User: Which surface does this nanobody cover on its target, a polymerase nucleotidyl transferase domain-containing protein from Pseudomonadota?
Target: MHLSIAQARDALAALCRRHHIERLEVFGSAARGDDFKPQSDADLLVSFEPGYRVGLDEWDAARRDFEALLGRRVDLVQAGAVRNPFVLRQIERERELLYAA
Starting nanobody: QVQLVESGGGSVQAGGSLRLSCAASGRTDSVNYMAWFRQAPGKERENVAVIVLKIDIAYYAESVKGRFTISRDNAKNTVYLQMNSLKPEDTAVYYCAALEKKYFDYYDASSYQYWGQGTQVTVSS

This is the structural model for those sequences.
Amino acid sequence: MHLSIAQARDALAALCRRHHIERLEVFGSAARGDDFKPQSDADLLVSFEPGYRVGLDEWDAARRDFEALLGRRVDLVQAGAVRNPFVLRQIERERELLYAA
Amino acid sequence: QVQLVESGGGSVQAGGSLRLSCAASGRTDSVNYMAWFRQAPGKERENVAVIVLKIDIAYYAESVKGRFTISRDNAKNTVYLQMNSLKPEDTAVYYCAALEKKYFDYYDASSYQYWGQGTQVTVSS
């Protein structure tokens, strides 16, 4: 896990609580810690609390707040929404836990 | 243009507390991050704390976590650094900094566009 993500763990937890997120994980270059540059996107895997309805506005607000927190673009991906088996295998290999309620 | 003025530095005994203030003036509505940095003699300037103004959430260097708190006054353009349980190794010039850009490494001093003059903090054994 890249240091800039690891250092943000407590702040990420606060933001998860604000946005009704029960589980947050990192994958991709930020999780591997290789080739993660200042302009690199952060790939985040999110699960919202059961019963929390997530529309476009709620999704966009969460993504924008993670971007402000991390100082970079964020690719926010909902857990269970990925259907491509090659992408799923990559995520399973790389994923690291940041926050669990 | 943003002008930053620090105050509140001084000398204290180890275990003591100080509160630094950073008053911002000018075109402050475009500032996204404010931060405290410090520089001890013979060392590189290092990040101490950052506040992300849009979401009002703070970061801390590991060396100060649990002892220092960055905050702001919503009614004023002022950011504070409350420093508790001070140690001799906290002795440094403390600088307030501000950053307007949205996508930068906010813990890196080279990213910051505006700087205060610095205030000396000295912690005696």

Expert: It covers a mostly helical patch, spanning target residues Ser4 to Arg18 and Asp65 to Leu70, with neighboring loop residues Pro38 and Gly71 to Arg73. The nanobody's CDR2 lies against the helices, while CDR3 reaches the loops and target Ser4. Numbering is sequential along each chain, with no antibody scheme. Every structure and binding outcome here comes from computation, not experiment.

User: What does A58T+Y103F do to the nanobody?

Expert: The pair is predicted to be harmful. In CDR2, Ala58 only grazes target Ala11. In CDR3, Tyr103 hydrogen-bonds to target Glu67 and rests against Arg72 and Arg73. Phenylalanine lacks the hydroxyl and threonine adds bulk, but the variant has no reliable placement, and neither swap can be singled out.

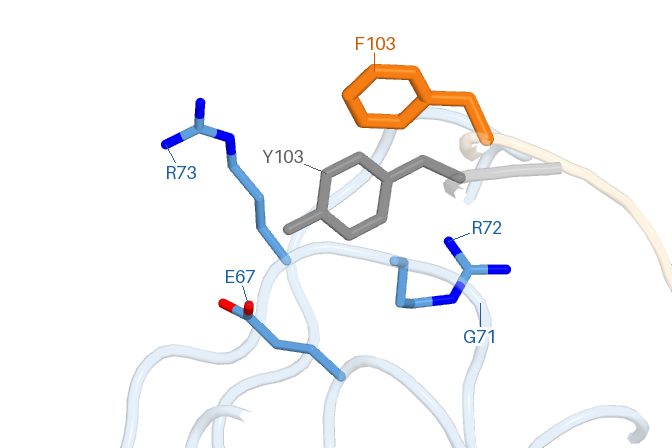
Y103F is overlaid on the earlier pose near target Glu67, Arg72 and Arg73, with the old side chain gray, the new one orange and target residues blue. These views use one predicted model apiece and draw its polar contacts as dashes; the text follows the consensus of the predictions, so the two can differ.

User: What about F104G?

Expert: It is computed to be unfavorable, so the starting design stays. Phe104 in CDR3 just brushes target Gly71, yet with glycine the binding pose becomes uncertain. So faint a contact does not explain the result.

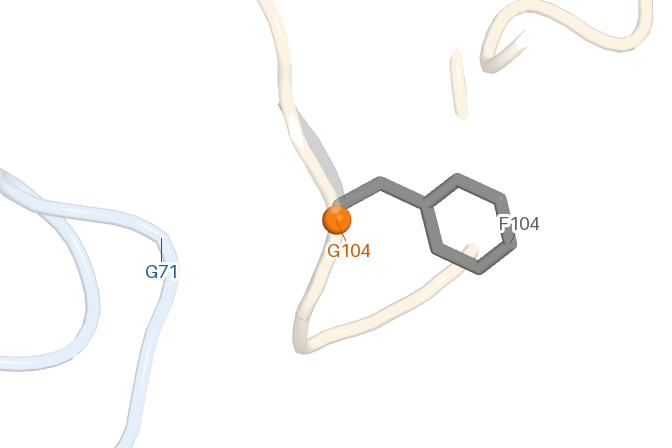
F104G is shown beside target Gly71.

User: And Y106N+Y107L?

Expert: This variant is predicted to boost binding and becomes the best design so far. In CDR3, Asn106 keeps tyrosine's hydrogen bond to the backbone of target Leu69, while giving up the ring's packing against Leu69, Leu70 and Gly71. Leu107 touches target Gln7 as well as Ser4, which tyrosine already reaches. Smaller side chains may fit better here, though the credit belongs to the pair.

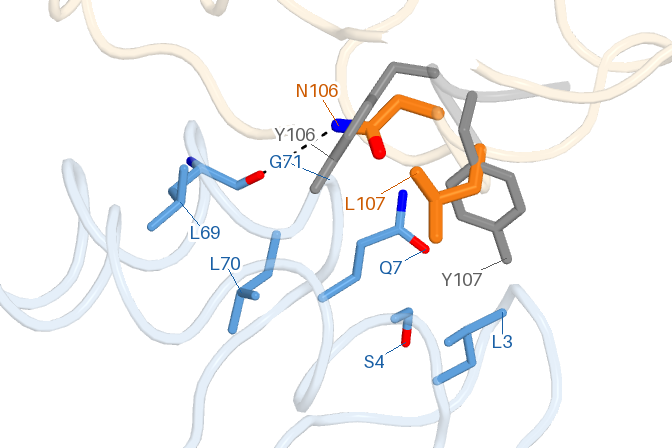
Y106N+Y107L is shown with target Ser4, Gln7 and Leu69 to Gly71.

User: How does I55D+Y103D fare on that design?

Expert: It is predicted to diminish binding sharply, leaving no dependable pose. Ile55 in CDR2 nestles against target Leu15, Asp65 and Leu69, and its backbone hydrogen-bonds to Arg18. Tyr103 meets target Glu67, Arg72 and Arg73. Each swap trades a packing side chain for a negative charge near an acidic target residue, so either could be responsible.

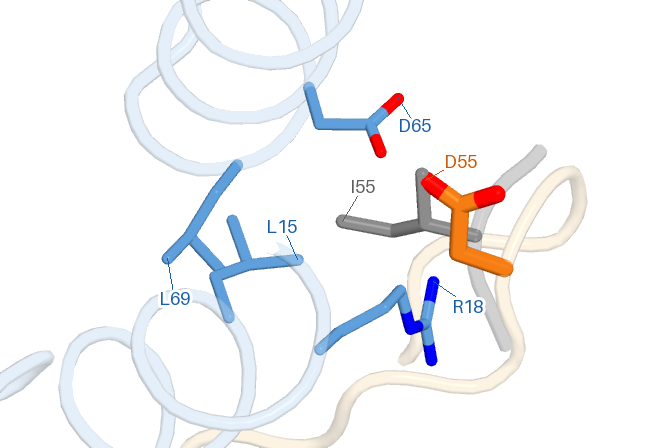
I55D is overlaid on the earlier pose among target Leu15, Arg18, Asp65 and Leu69.

User: What happens with K54F?

Expert: The swap is computed to be strongly unfavorable. Lys54 in CDR2 skims target Arg64, Asp65 and Ala68, and the phenylalanine variant cannot be placed with confidence. A rigid, nonpolar ring may suit this charged edge poorly.

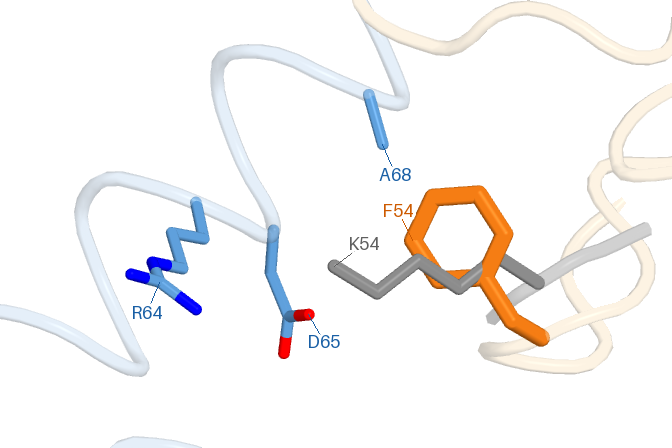
K54F is shown near target Arg64, Asp65 and Ala68.

User: And V52W?

Expert: It is predicted to be very harmful. Val52 in CDR2 sits against target Ala68 and Leu69, a small nonpolar side chain on a nonpolar surface. Tryptophan leaves the pose unresolved, plausibly because it needs far more room.

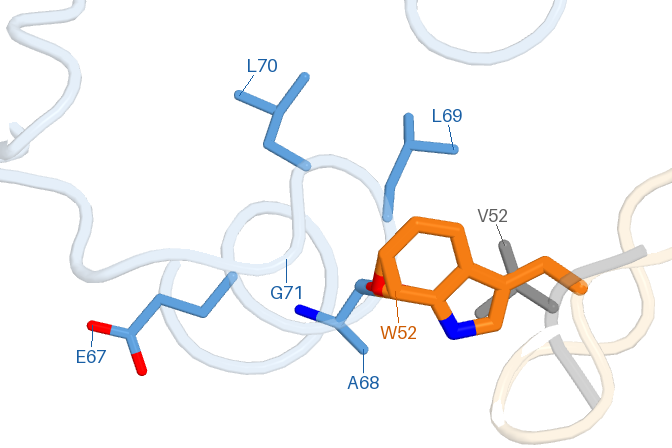
V52W is shown beside target Glu67 to Gly71.

User: What does I57V do?

Expert: It is predicted to diminish binding greatly. Ile57 in CDR2 lies across target Ala11, Leu15 and Arg18. Valine is only a carbon shorter, yet no trustworthy pose emerges, which suggests that isoleucine's reach matters.

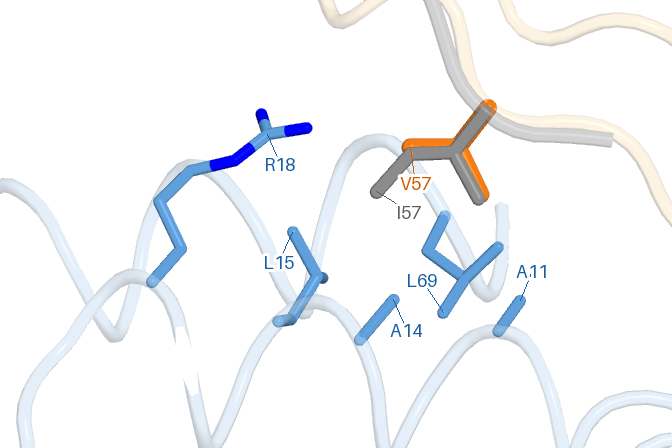
I57V is shown with target Ala11, Leu15, Arg18 and Leu69.

User: How about F104G+N106L?

Expert: Together they are computed to be favorable, giving a new best design so far. Gly104 keeps the backbone-to-backbone hydrogen bond that Phe104 makes with target Gly71 in the preceding design. Leu106 exchanges asparagine's bond to target Leu69 for packing against Leu70 and Gly71.

Elsewhere, nanobody Ile57 reaches target Leu69, Tyr59 regains a hydrogen bond to that residue's backbone, and Leu107 adds target Leu3. Nanobody Tyr103 loses its bond to Glu67, so that bond seems dispensable. Since F104G alone is predicted to be harmful in the starting design, its effect may depend on its neighbors, or leucine may outweigh its cost.

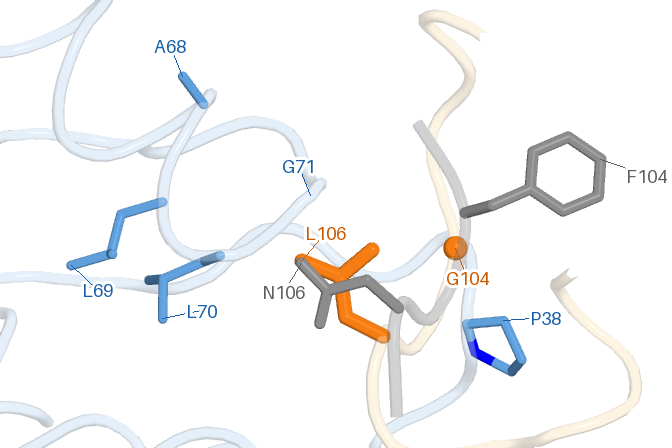
F104G+N106L is shown with target Pro38 and Ala68 to Gly71.

User: What does V52Q do from there?

Expert: The swap is computed to be highly unfavorable. Valine's contact with target Ala68 and Leu69 gives way to an uncertain pose. Glutamine is longer and polar, and together with tryptophan it suggests that this spot prefers something compact and nonpolar.

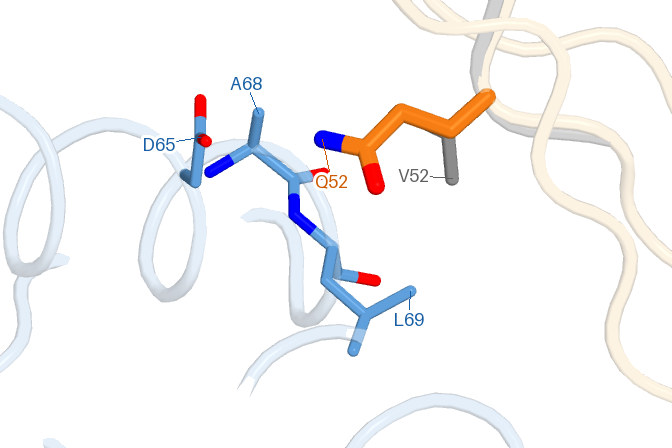
V52Q is overlaid on the earlier pose near target Asp65, Ala68 and Leu69.

User: And L107D?

Expert: It is predicted to be severely harmful. Leu107 covers target Leu3, Ser4 and Gln7, whereas the aspartate variant finds no convincing placement. A short, charged side chain probably cannot replace that packing, and it is costly to strip of water.

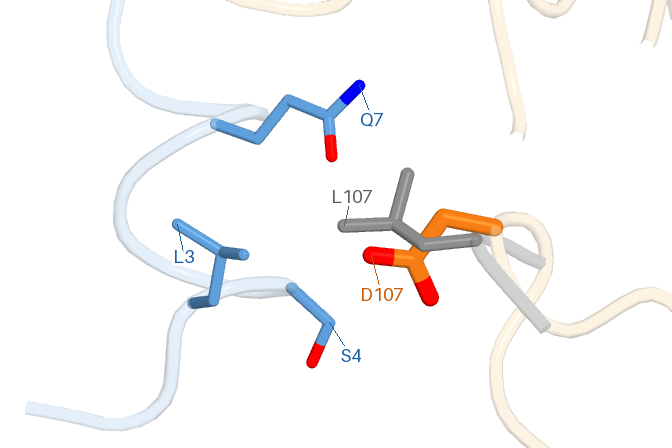
L107D is shown beside target Leu3, Ser4 and Gln7.

User: What about L106E+L107P?

Expert: This pair is predicted to diminish binding steeply, and the pose is unreliable. It removes the leucine against target Leu70 and Gly71 along with the one against Leu3, Ser4 and Gln7. Glutamate brings charge to a nonpolar contact and proline restricts the loop's backbone, but their effects cannot be separated.

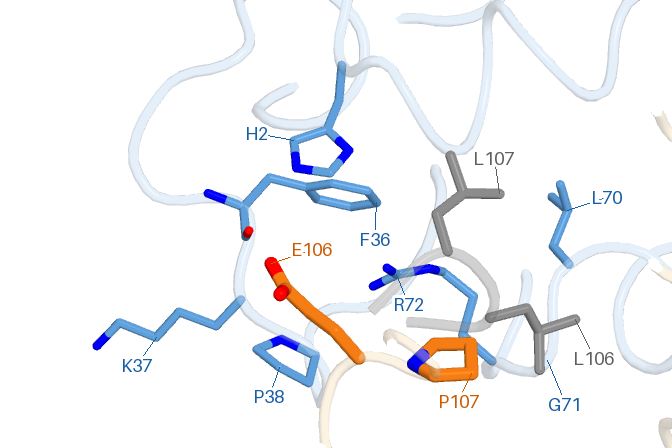
L106E+L107P is overlaid on the earlier pose near target His2, Pro38 and Leu70 to Arg72.

User: How does I55W+L107H come out?

Expert: It is computed to be very unfavorable, with no settled pose. Tryptophan may crowd the space Ile55 fills among target Leu15, Asp65 and Leu69. Histidine may be a poor substitute for leucine beside target Leu3. Either swap, or both, could cause the loss.

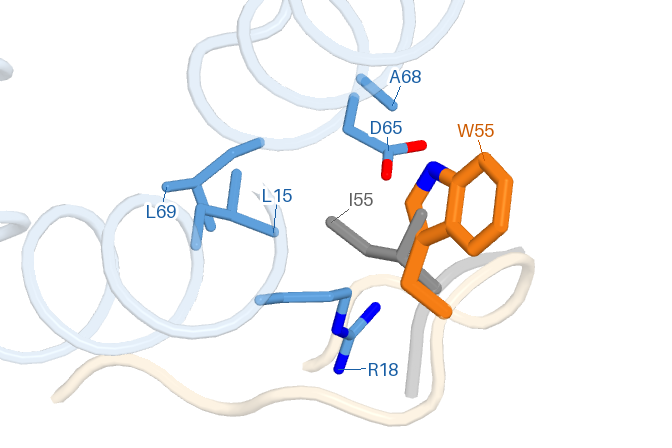
I55W is shown among target Leu15, Arg18, Asp65, Ala68 and Leu69.

User: And K54S?

Expert: It is predicted to be helpful and is carried into the best design so far. Lys54 has no consistent target contact by this stage, and serine only lightly meets target Ala68. Over in CDR3, Asp105 recovers its contact with target Pro38 and its salt bridge to Arg72. The benefit may be indirect, with a small polar residue letting the nanobody settle in a way that lysine and phenylalanine do not.

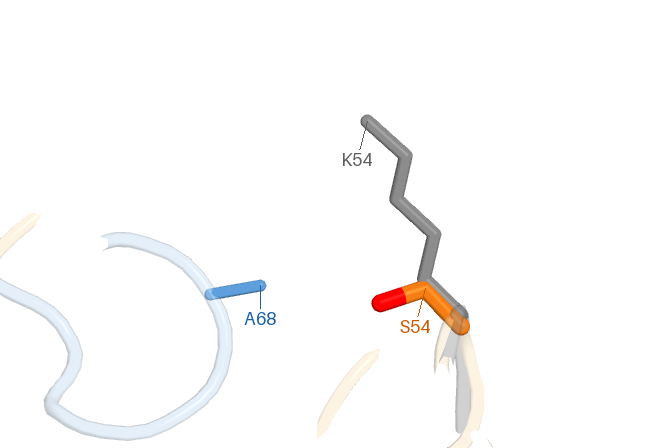
K54S is shown beside target Ala68.

User: What does I57V do with Ser54 in place?

Expert: Here it is predicted to be harmful, though less so than before. Valine still touches target Ala11 and Leu69 but loses Leu15 and Arg18, and nanobody Tyr59 loses its hydrogen bond to the Leu69 backbone. This supports the inference that isoleucine's extra length is needed to span the patch.

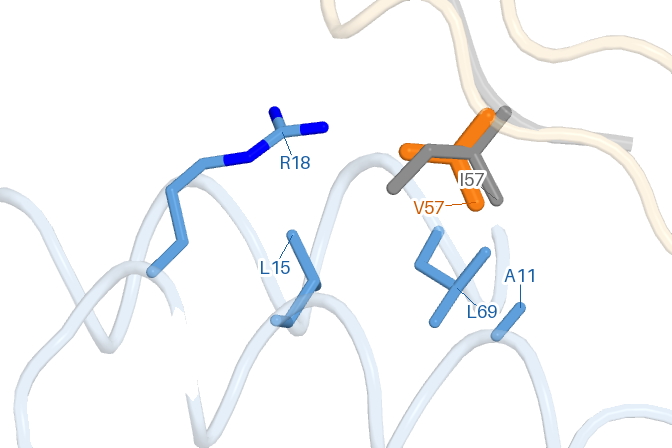
I57V is shown with target Ala11, Leu15, Arg18 and Leu69.

User: What about D105Y+L106N?

Expert: The variant is computed to be strongly unfavorable. Tyr105 contacts target His2 and Ser4, giving up aspartate's contact with Pro38 and salt bridge to Arg72. Asn106 hydrogen-bonds to the backbone of target Leu69 in place of leucine's packing against Leu70 and Gly71. Nanobody Asn47 and Tyr59 also lose target Gln7, and Ile57 loses Leu69. The whole interface seems to shift, and neither swap is isolated as the cause.

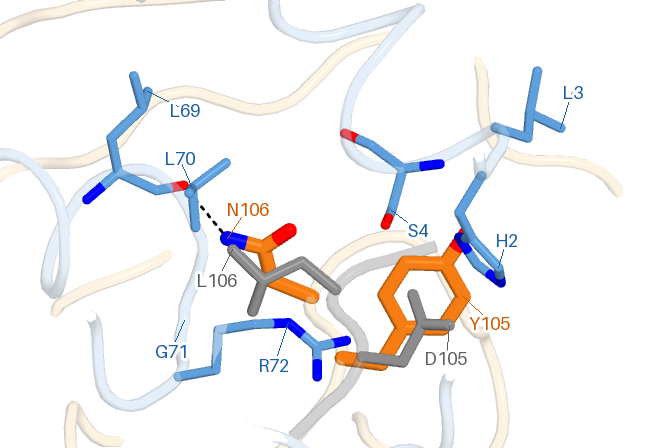
D105Y+L106N is shown with target His2, Ser4 and Leu69 to Arg72.

User: And L106Y?

Expert: It is predicted to diminish binding greatly. Leucine's fit against target Leu70 and Gly71 gives way to a doubtful pose. Tyrosine does make contacts here in the starting design, so the ring may be a poor match for the altered loop around it.

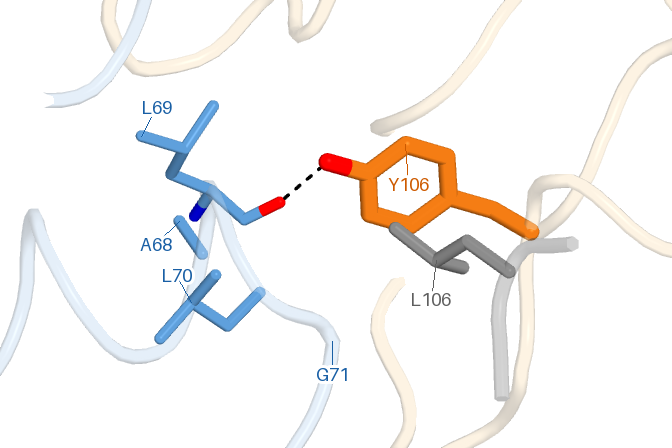
L106Y is shown beside target Ala68 to Gly71.

User: Which design is best overall?

Expert: The one carrying K54S+F104G+Y106L+Y107L relative to the start. It is predicted to bind far better than the starting nanobody, with moderate confidence in the modelled interface.
Final nanobody: QVQLVESGGGSVQAGGSLRLSCAASGRTDSVNYMAWFRQAPGKERENVAVIVLSIDIAYYAESVKGRFTISRDNAKNTVYLQMNSLKPEDTAVYYCAALEKKYGDLLDASSYQYWGQGTQVTVSS

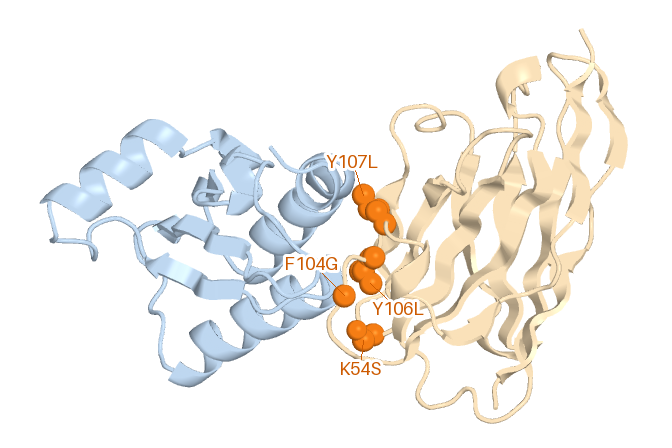
The whole final complex shows the target in pale blue and the nanobody in pale orange, with side chains that differ from the start as orange spheres.

User: What does this target want from a binder?

Expert: The predictions favor closely fitted aliphatic side chains on the patch around target Leu15, Ala68 and Leu69. In CDR2, that means compact Val52, Ile55 and the full reach of Ile57, with a small polar serine at the edge in position 54. In CDR3, they favor Leu106 against target Leu70 and Gly71, and Leu107 against Leu3, Ser4 and Gln7. Gly104 is supported only in combination, and it bonds to target Gly71 through its backbone.

Around this core, nanobody Tyr103 rests against target Arg72 and Arg73, and Asp105 pairs with Arg72. Nanobody Tyr33 and Tyr59 hydrogen-bond to the backbones of target Ala68 and Leu69, while framework Asn47 and Lys65 engage target Gln7 and Asp10, although these four positions are never varied.

The predictions argue against large rings at nanobody positions 52 and 54, glutamine at 52, shortening 57, restoring tyrosine at 106 and placing aspartate at 107. With less certainty, since the swaps come in pairs, they also disfavor charge or bulk at 55, charge at 106, and replacing Tyr103 or Asp105.